# Minibinder substitutions at the surface of Flexistipes Hfq

The binder covered a surface of the RNA-binding protein Hfq from Flexistipes that comprised the N-terminal segment and helix, the edge of the β-sheet and the acidic C-terminal tail. All structures and binding effects described here were predicted by computation, and none was measured.

Target sequence: MGKKVNIQDVFLNYVRKKRITVAVYLINGVKLEGVVKGFDNFVIIIKDDSQKMIYKHAISTITPSVEIEDIEIE

Starting binder, 71 residues: GKRRRINIKRVFRRLYRLAKRVFKKLGIPFPPDAKPGNAGIPGPIIQKAIKEEDPNYNFDLSEEDIVEEDQ

Structure prediction before any mutation:
């Protein structure tokens, strides 16, 4: 079975590579901001002054802090 | 080879409308900074609810989301 390409992975890789600050909104309404340093199926790591590991199941949405353009794929 | 791009604003506009309904239905605070062209990507709980709201919605890339260099 071939590699599945979903929009979340594409987005997270893009903002990580471009060092675009994201806002991570949690289900309880808390907002965290930082640059994505890494992620897997279960967590993301963002950094502002400190690194934070955030469980994806706690996330309501991840938004870019600036508008982004079309995402280039190979 | 040909370069391919994702029309991320169109993806976000579709997500925005569905997400807004789902957030309201679930009682979860909608991000105050969200805009149709910059809605962001929902987490797993919201994604599940979106699929229940629209079973045909697909979080994988589709052909309509992809723009080839020659277009």
């Amino acid at each position: 079975m071939g590699k599945k390409v979903n929009i979340q992975d594409v987005f997270l890789n893009y903002v990580r590579k471009k060092r675009i600050t994201v806002a991570v909104y949690l289900i309880n309404g808390v907002k965290l901001e930082g640059v994505v340093k890494g992620f897997d199926n279960f967590v993301i790591i963002i950094k502002d002054d400190s690194q934070k590991m955030i469980y994806k199941h706690a996330i309501s949405t991840i938004t870019p802090s600036v508008e982004i353009e079309d995402i280039e794929i190979e | 080879g040909k370069r391919r791009r994702i029309n991320i604003k169109r993806v976000f506009r579709r997500l925005y409308r569905l997400a807004k309904r789902v957030f309201k239905k679930l009682g979860i605070p909608f991000p105050p900074d969200a805009k149709p062209g910059n809605a962001g990507i929902p987490g797993p709980i919201i994604q599940k609810a979106i699929k229940e709201e629209d079973p045909n919605y697909n979080f994988d890339l589709s052909e309509e989301d992809i723009v080839e260099e020659d277009q």

Each step altered the best design so far, called the template, and was compared with it.

## The binder's loops

In step 1, phenylalanine in place of Ile41 gave predicted binding equivalent to the template's. Both loop residues lay against target Ile7, Gln8 and Phe11 and formed a main-chain hydrogen bond with target Ile62. The ring apparently did the same work as the branched chain, although binder Ile8 lost contact with target Ile7.

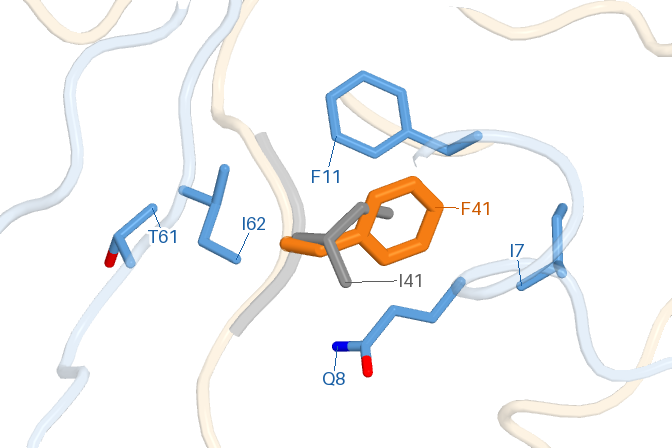
Phenylalanine (orange) in place of binder Ile41 (gray), with target Ile7, Gln8, Phe11, Thr61 and Ile62 in blue. Throughout, dashed lines are the polar contacts of just the one model drawn; the discussion ignores those that don't recur across predictions.

Carrying serine in place of Pro31, the step 2 design was predicted to bind far more weakly. The proline had rested on Tyr25 and Thr61 of the target sheet, whereas the variant could not be placed reliably. Serine offers less nonpolar surface and more backbone freedom, and either may have unsettled this loop.

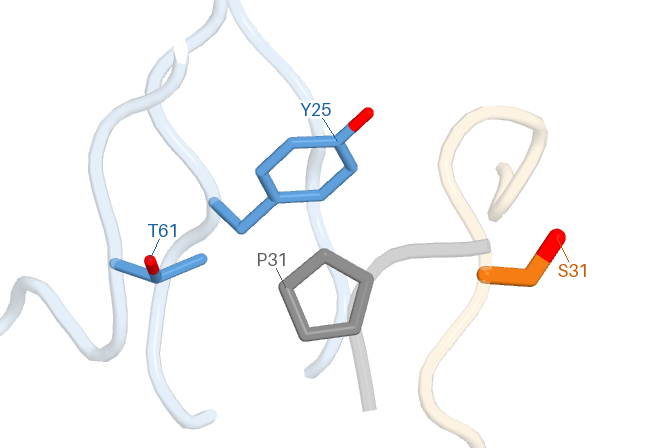
Serine in place of binder Pro31, with target Tyr25 and Thr61.

Step 3 evaluated glutamate in place of Asp60, and the modelled binder held the target about as tightly as the template did. Both acids touched target Lys4, so the longer side chain found no new partner.

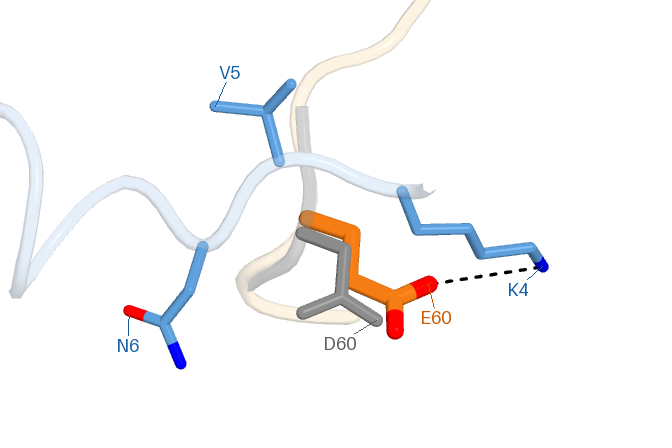
Glutamate in place of binder Asp60, with target Lys4, Val5 and Asn6.

In step 4, the model indicated that isoleucine in place of Asp60 left the interface about as strong as before. Contact shifted from target Lys4 to Asn6, and binder Asn38 gained a hydrogen bond to the backbone of target Val66. The negative charge at position 60 thus seemed dispensable.

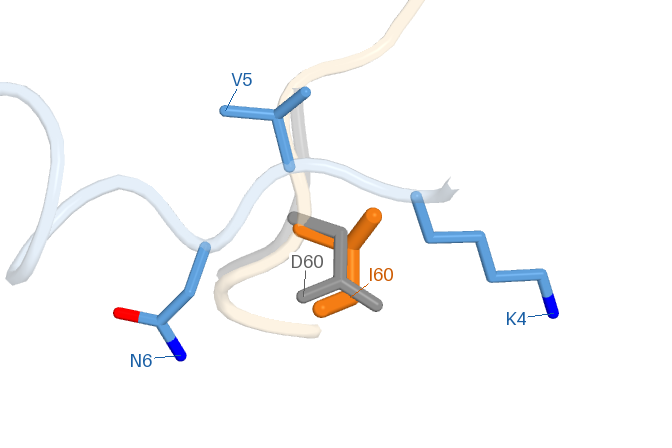
Isoleucine in place of binder Asp60, with target Lys4, Val5 and Asn6.

Tyrosine in place of Asn38, in step 5, gave worse predicted binding than the template. The asparagine had touched target Pro64 and Glu67 and hydrogen-bonded to the Pro64 backbone. Tyrosine lay against target Val66 and Glu67 without that bond, suggesting that extra bulk could not replace a short, well-placed amide.

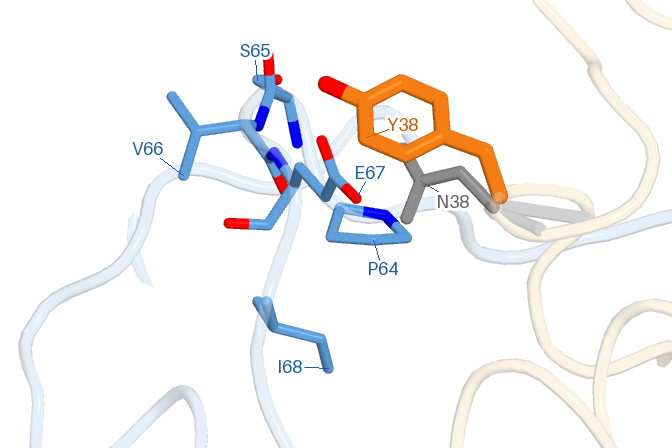
Tyrosine in place of binder Asn38, with target Pro64 through Ile68.

With serine in place of Pro29, the step 6 design was expected to bind much as the template did. This proline had only grazed target Ile27 and Gly29, and serine made no persistent contact, while binder Ile45 gained one with target His57. Unlike Pro31, it appeared to be peripheral.

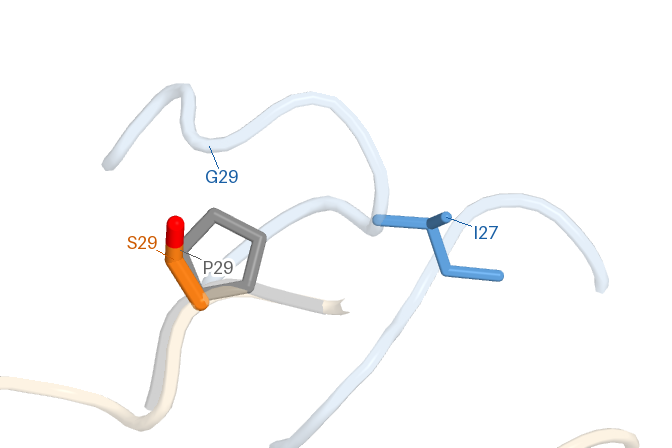
Serine in place of binder Pro29, with target Ile27 and Gly29.

Step 7 examined methionine in place of Leu61, and computed binding was about as tight as the template's. The flexible, nonpolar methionine retained both the contacts with target Val5 and Ile7 and the main-chain hydrogen bond with Val5. Elsewhere, binder Ile6 lost side-chain contact with target Ile71.

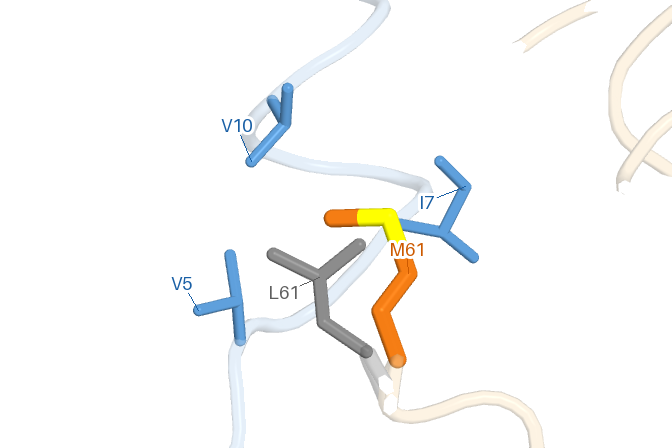
Methionine in place of binder Leu61, with target Val5, Ile7 and Val10.

According to the model, isoleucine in place of Asn38 weakened the interface in step 8. Only the contact with target Glu67 survived, since isoleucine neither touched target Pro64 nor had a polar group to offer its backbone. As with tyrosine, the missing hydrogen bond was a plausible cause.

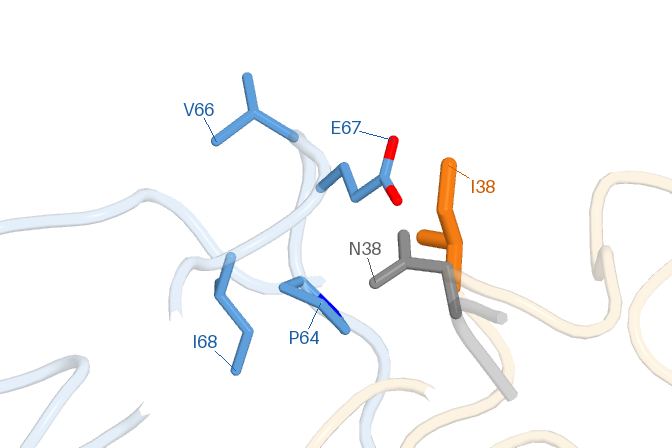
Isoleucine in place of binder Asn38, with target Pro64, Val66, Glu67 and Ile68.

In step 9, serine in place of Asp60 was predicted to bind comparably to the template. Where aspartate had leaned on target Lys4, serine merely brushed Lys4 and Val5. Neither size nor charge seemed to matter much here.

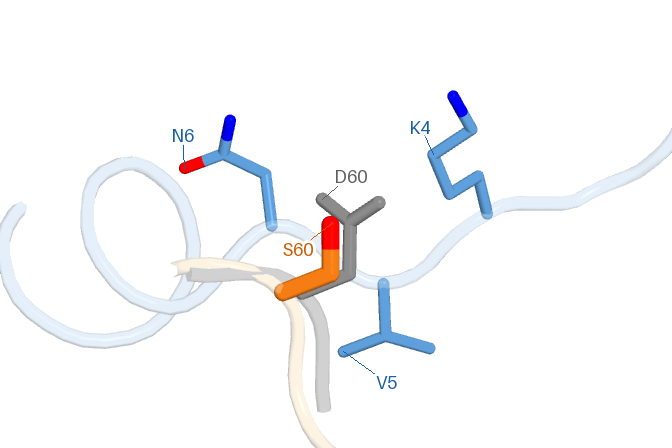
Serine in place of binder Asp60, with target Lys4, Val5 and Asn6.

Carrying phenylalanine in place of Leu61, the step 10 design showed no clear change in predicted affinity. The ring still covered target Val5 and Ile7, but the main-chain bond with Val5 disappeared, as did the packing of binder Ile6 against target Ile71 and of binder Ile8 against target Ile7. The contacts did not explain why these losses cost so little.

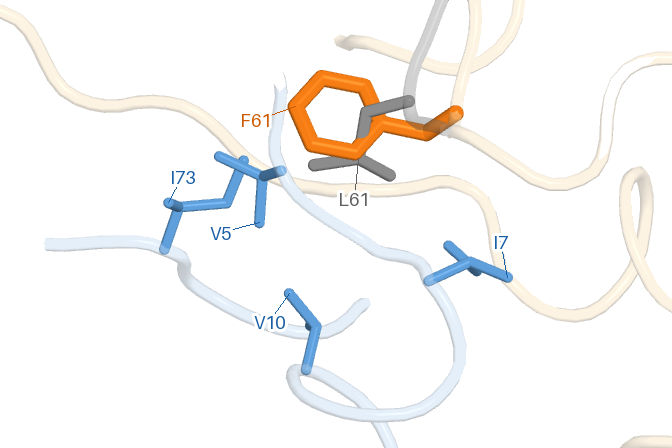
Phenylalanine in place of binder Leu61, with target Val5, Ile7, Val10 and Ile73.

## The edge of the target's sheet

Step 11 evaluated serine in place of Gly40, and the modelled binder was looser than the template. Glycine had skimmed target Thr61 through Pro64, whereas serine no longer reached Pro64, and binder Asn38 lost its hydrogen bond there. Binder Phe23 and Ile66 gained contacts with target Thr61 and Ile73, respectively, but these did not compensate. Even a small side chain may have shifted the loop.

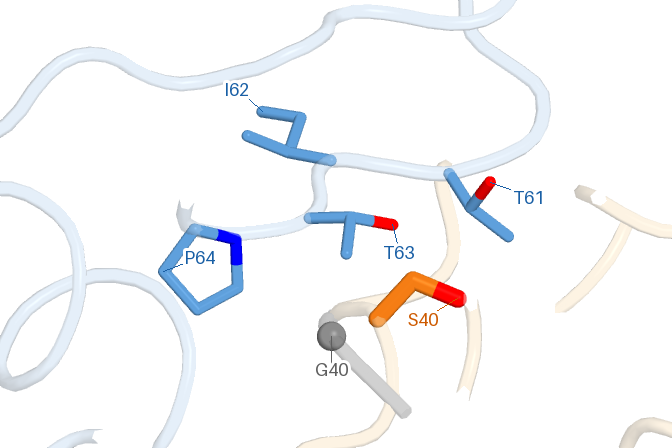
Serine in place of binder Gly40, with target Thr61, Ile62, Thr63 and Pro64.

In step 12, the model indicated that glutamate in place of Ile41 strengthened the interface, and this design became the template. Residue 41 gave up target Ile7 but kept Gln8, Phe11 and the main-chain bond with Ile62, and its backbone gained a hydrogen bond to target Thr61. Farther away, binder Arg4 formed a salt bridge with target Glu74, while binder Ile8 lost target Ile7. Glutamate's methylene groups can pack against a ring while its charge stays hydrated, which may have suited this partly polar site. The carboxylate itself had no evident partner.

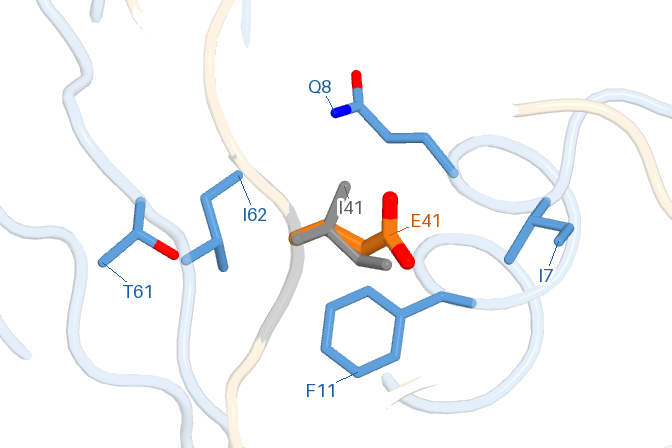
Glutamate in place of binder Ile41, with target Ile7, Gln8, Phe11, Thr61 and Ile62.

## The target's termini and neighbouring surfaces

Phenylalanine in place of Ile6, in step 13, gave better predicted binding than the template and was carried forward alongside Glu41. In the binder's first strand, isoleucine had touched target Val10 and Ile73. The ring met target Ile7 instead, preserving the main-chain bond with Ile71. Binder Ile8 gained target Phe11, binder Ile8 and Lys9 formed main-chain bonds with target Glu69, and binder Val11 lost target Ile7. The larger residue may have seated this segment better between the target's helix and tail.

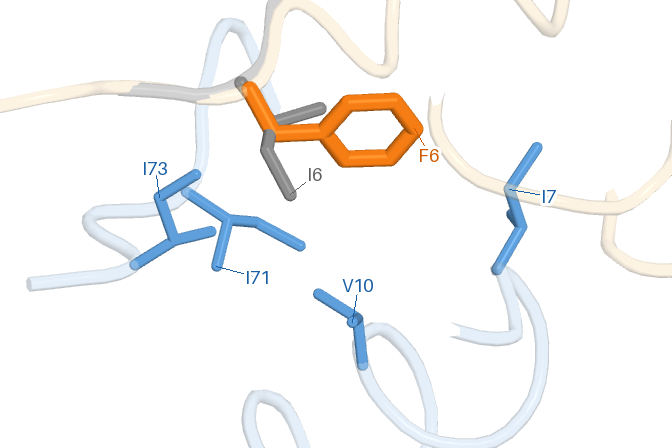
Phenylalanine in place of binder Ile6, with target Ile7, Val10, Ile71 and Ile73.

Carrying arginine in place of Lys9, tyrosine in place of Pro31 and leucine in place of Gly40, the step 14 design was predicted to bind far more weakly. No reliable bound arrangement emerged. In the template, Lys9 in the first helix had formed a salt bridge with target Glu67 and a main-chain bond with Glu69, Pro31 had covered target Tyr25 and Thr61, and Gly40 had skirted the sheet edge. Arginine conserved the charge, and the earlier serine results cast suspicion on positions 31 and 40, but no substitution could be singled out.

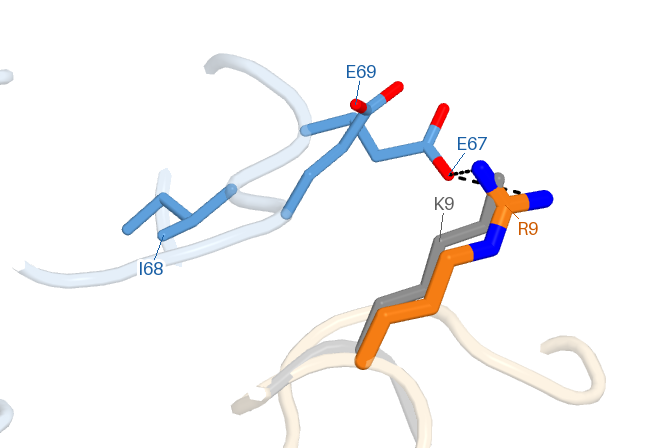
Arginine in place of binder Lys9, with target Glu67, Ile68 and Glu69.

Step 15 combined leucine in place of Arg5, alanine in place of Asp60 and methionine in place of Leu61, yielding a tighter modelled binder that became the template. Leu5 still lay against target Asp70 and Glu72, without arginine's salt bridge to Asp70. Ala60 kept target Lys4, and Met61 added target Ile73 to its hold on Val5. Binder Phe6 gained target Val10, and Glu41 recovered target Ile7 and the Thr61 hydrogen bond, which had lapsed, while the main-chain bonds to target Glu69 disappeared. Improved nonpolar packing was a possible explanation, but methionine alone had been neutral on an earlier template, and credit could not be divided.

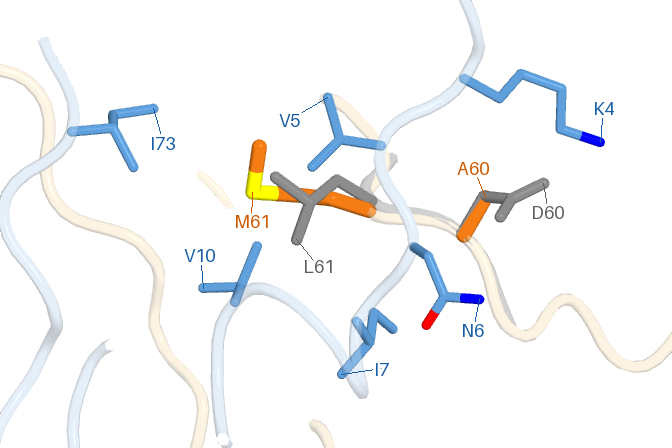
Methionine in place of binder Leu61 and alanine in place of binder Asp60, with target Lys4 through Ile7, Val10 and Ile73.

In step 16, phenylalanine in place of Glu41, valine in place of Pro42 and leucine in place of Met61 together greatly weakened the modelled interface. Phe41 reached new target residues, including Leu12, Ile44, Lys56 and Ile59, but lost Ile7 and the Thr61 hydrogen bond. Val42 kept proline's backbone bond to target Gln8, and Leu61 lost target Ile73. Among other shifts, binder Asn38 lost its bond to target Pro64, and binder Ile8 left target Phe11. Because Phe41 and Leu61 had been tolerated earlier, a rearranged loop lacking Pro42 was a possible cause, though this was not tested separately.

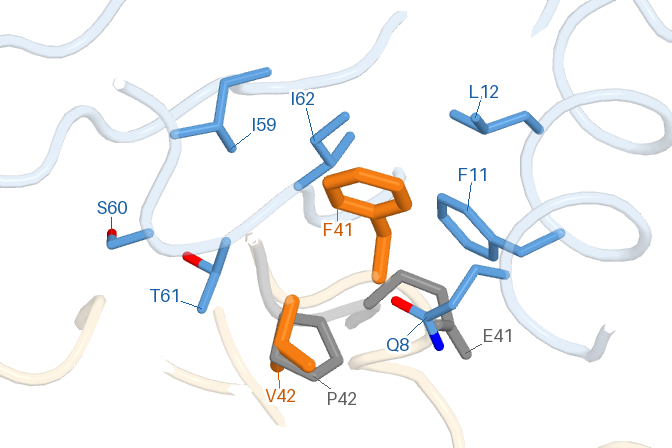
Phenylalanine in place of binder Glu41 and valine in place of binder Pro42, with target Gln8, Phe11, Leu12 and Ile59 through Ile62.

## The interface as a whole

The best design came from step 15 and differed from the start at Leu5, Phe6, Glu41, Ala60 and Met61. Its predicted binding was far better than the starting binder's, and its interface was modelled with confidence.

Final sequence: GKRRLFNIKRVFRRLYRLAKRVFKKLGIPFPPDAKPGNAGEPGPIIQKAIKEEDPNYNFAMSEEDIVEEDQ

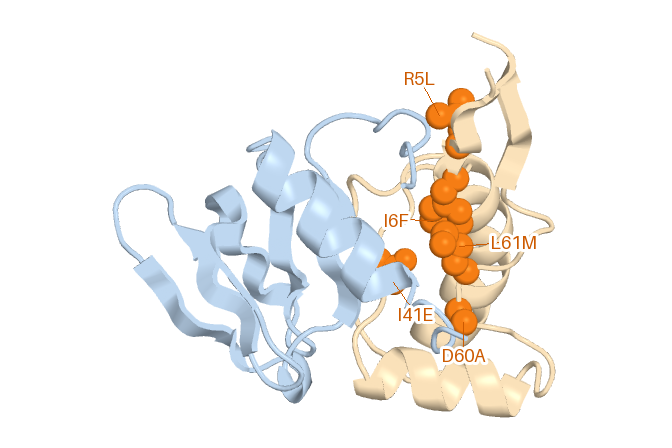
The final complex, with the target in pale blue, the binder in pale orange and the substituted side chains as orange spheres.

The predictions favored a binder that paired its backbone with target Val5, Ile7, Ser60, Ile62, Ile71 and Ile73 and covered the nonpolar patch of Ile7, Val10 and Phe11. On the binder, this patch suited an aromatic residue at position 6, with glutamate preferred to isoleucine at 41. Position 61 accepted several nonpolar side chains, while 29 and 60 were permissive. In the final design, Arg3 and Arg4 paired with the target's acidic tail, and Asp33 with target Lys31.

The predictions also favored retaining binder Pro31 against target Tyr25, Asn38 for its hydrogen bond to the target Pro64 backbone, and Gly40 beside the sheet edge. They argued against replacing any of these and, less certainly, Pro42. Added contacts offered no predicted advantage when the loop's hold on target Pro64 was lost.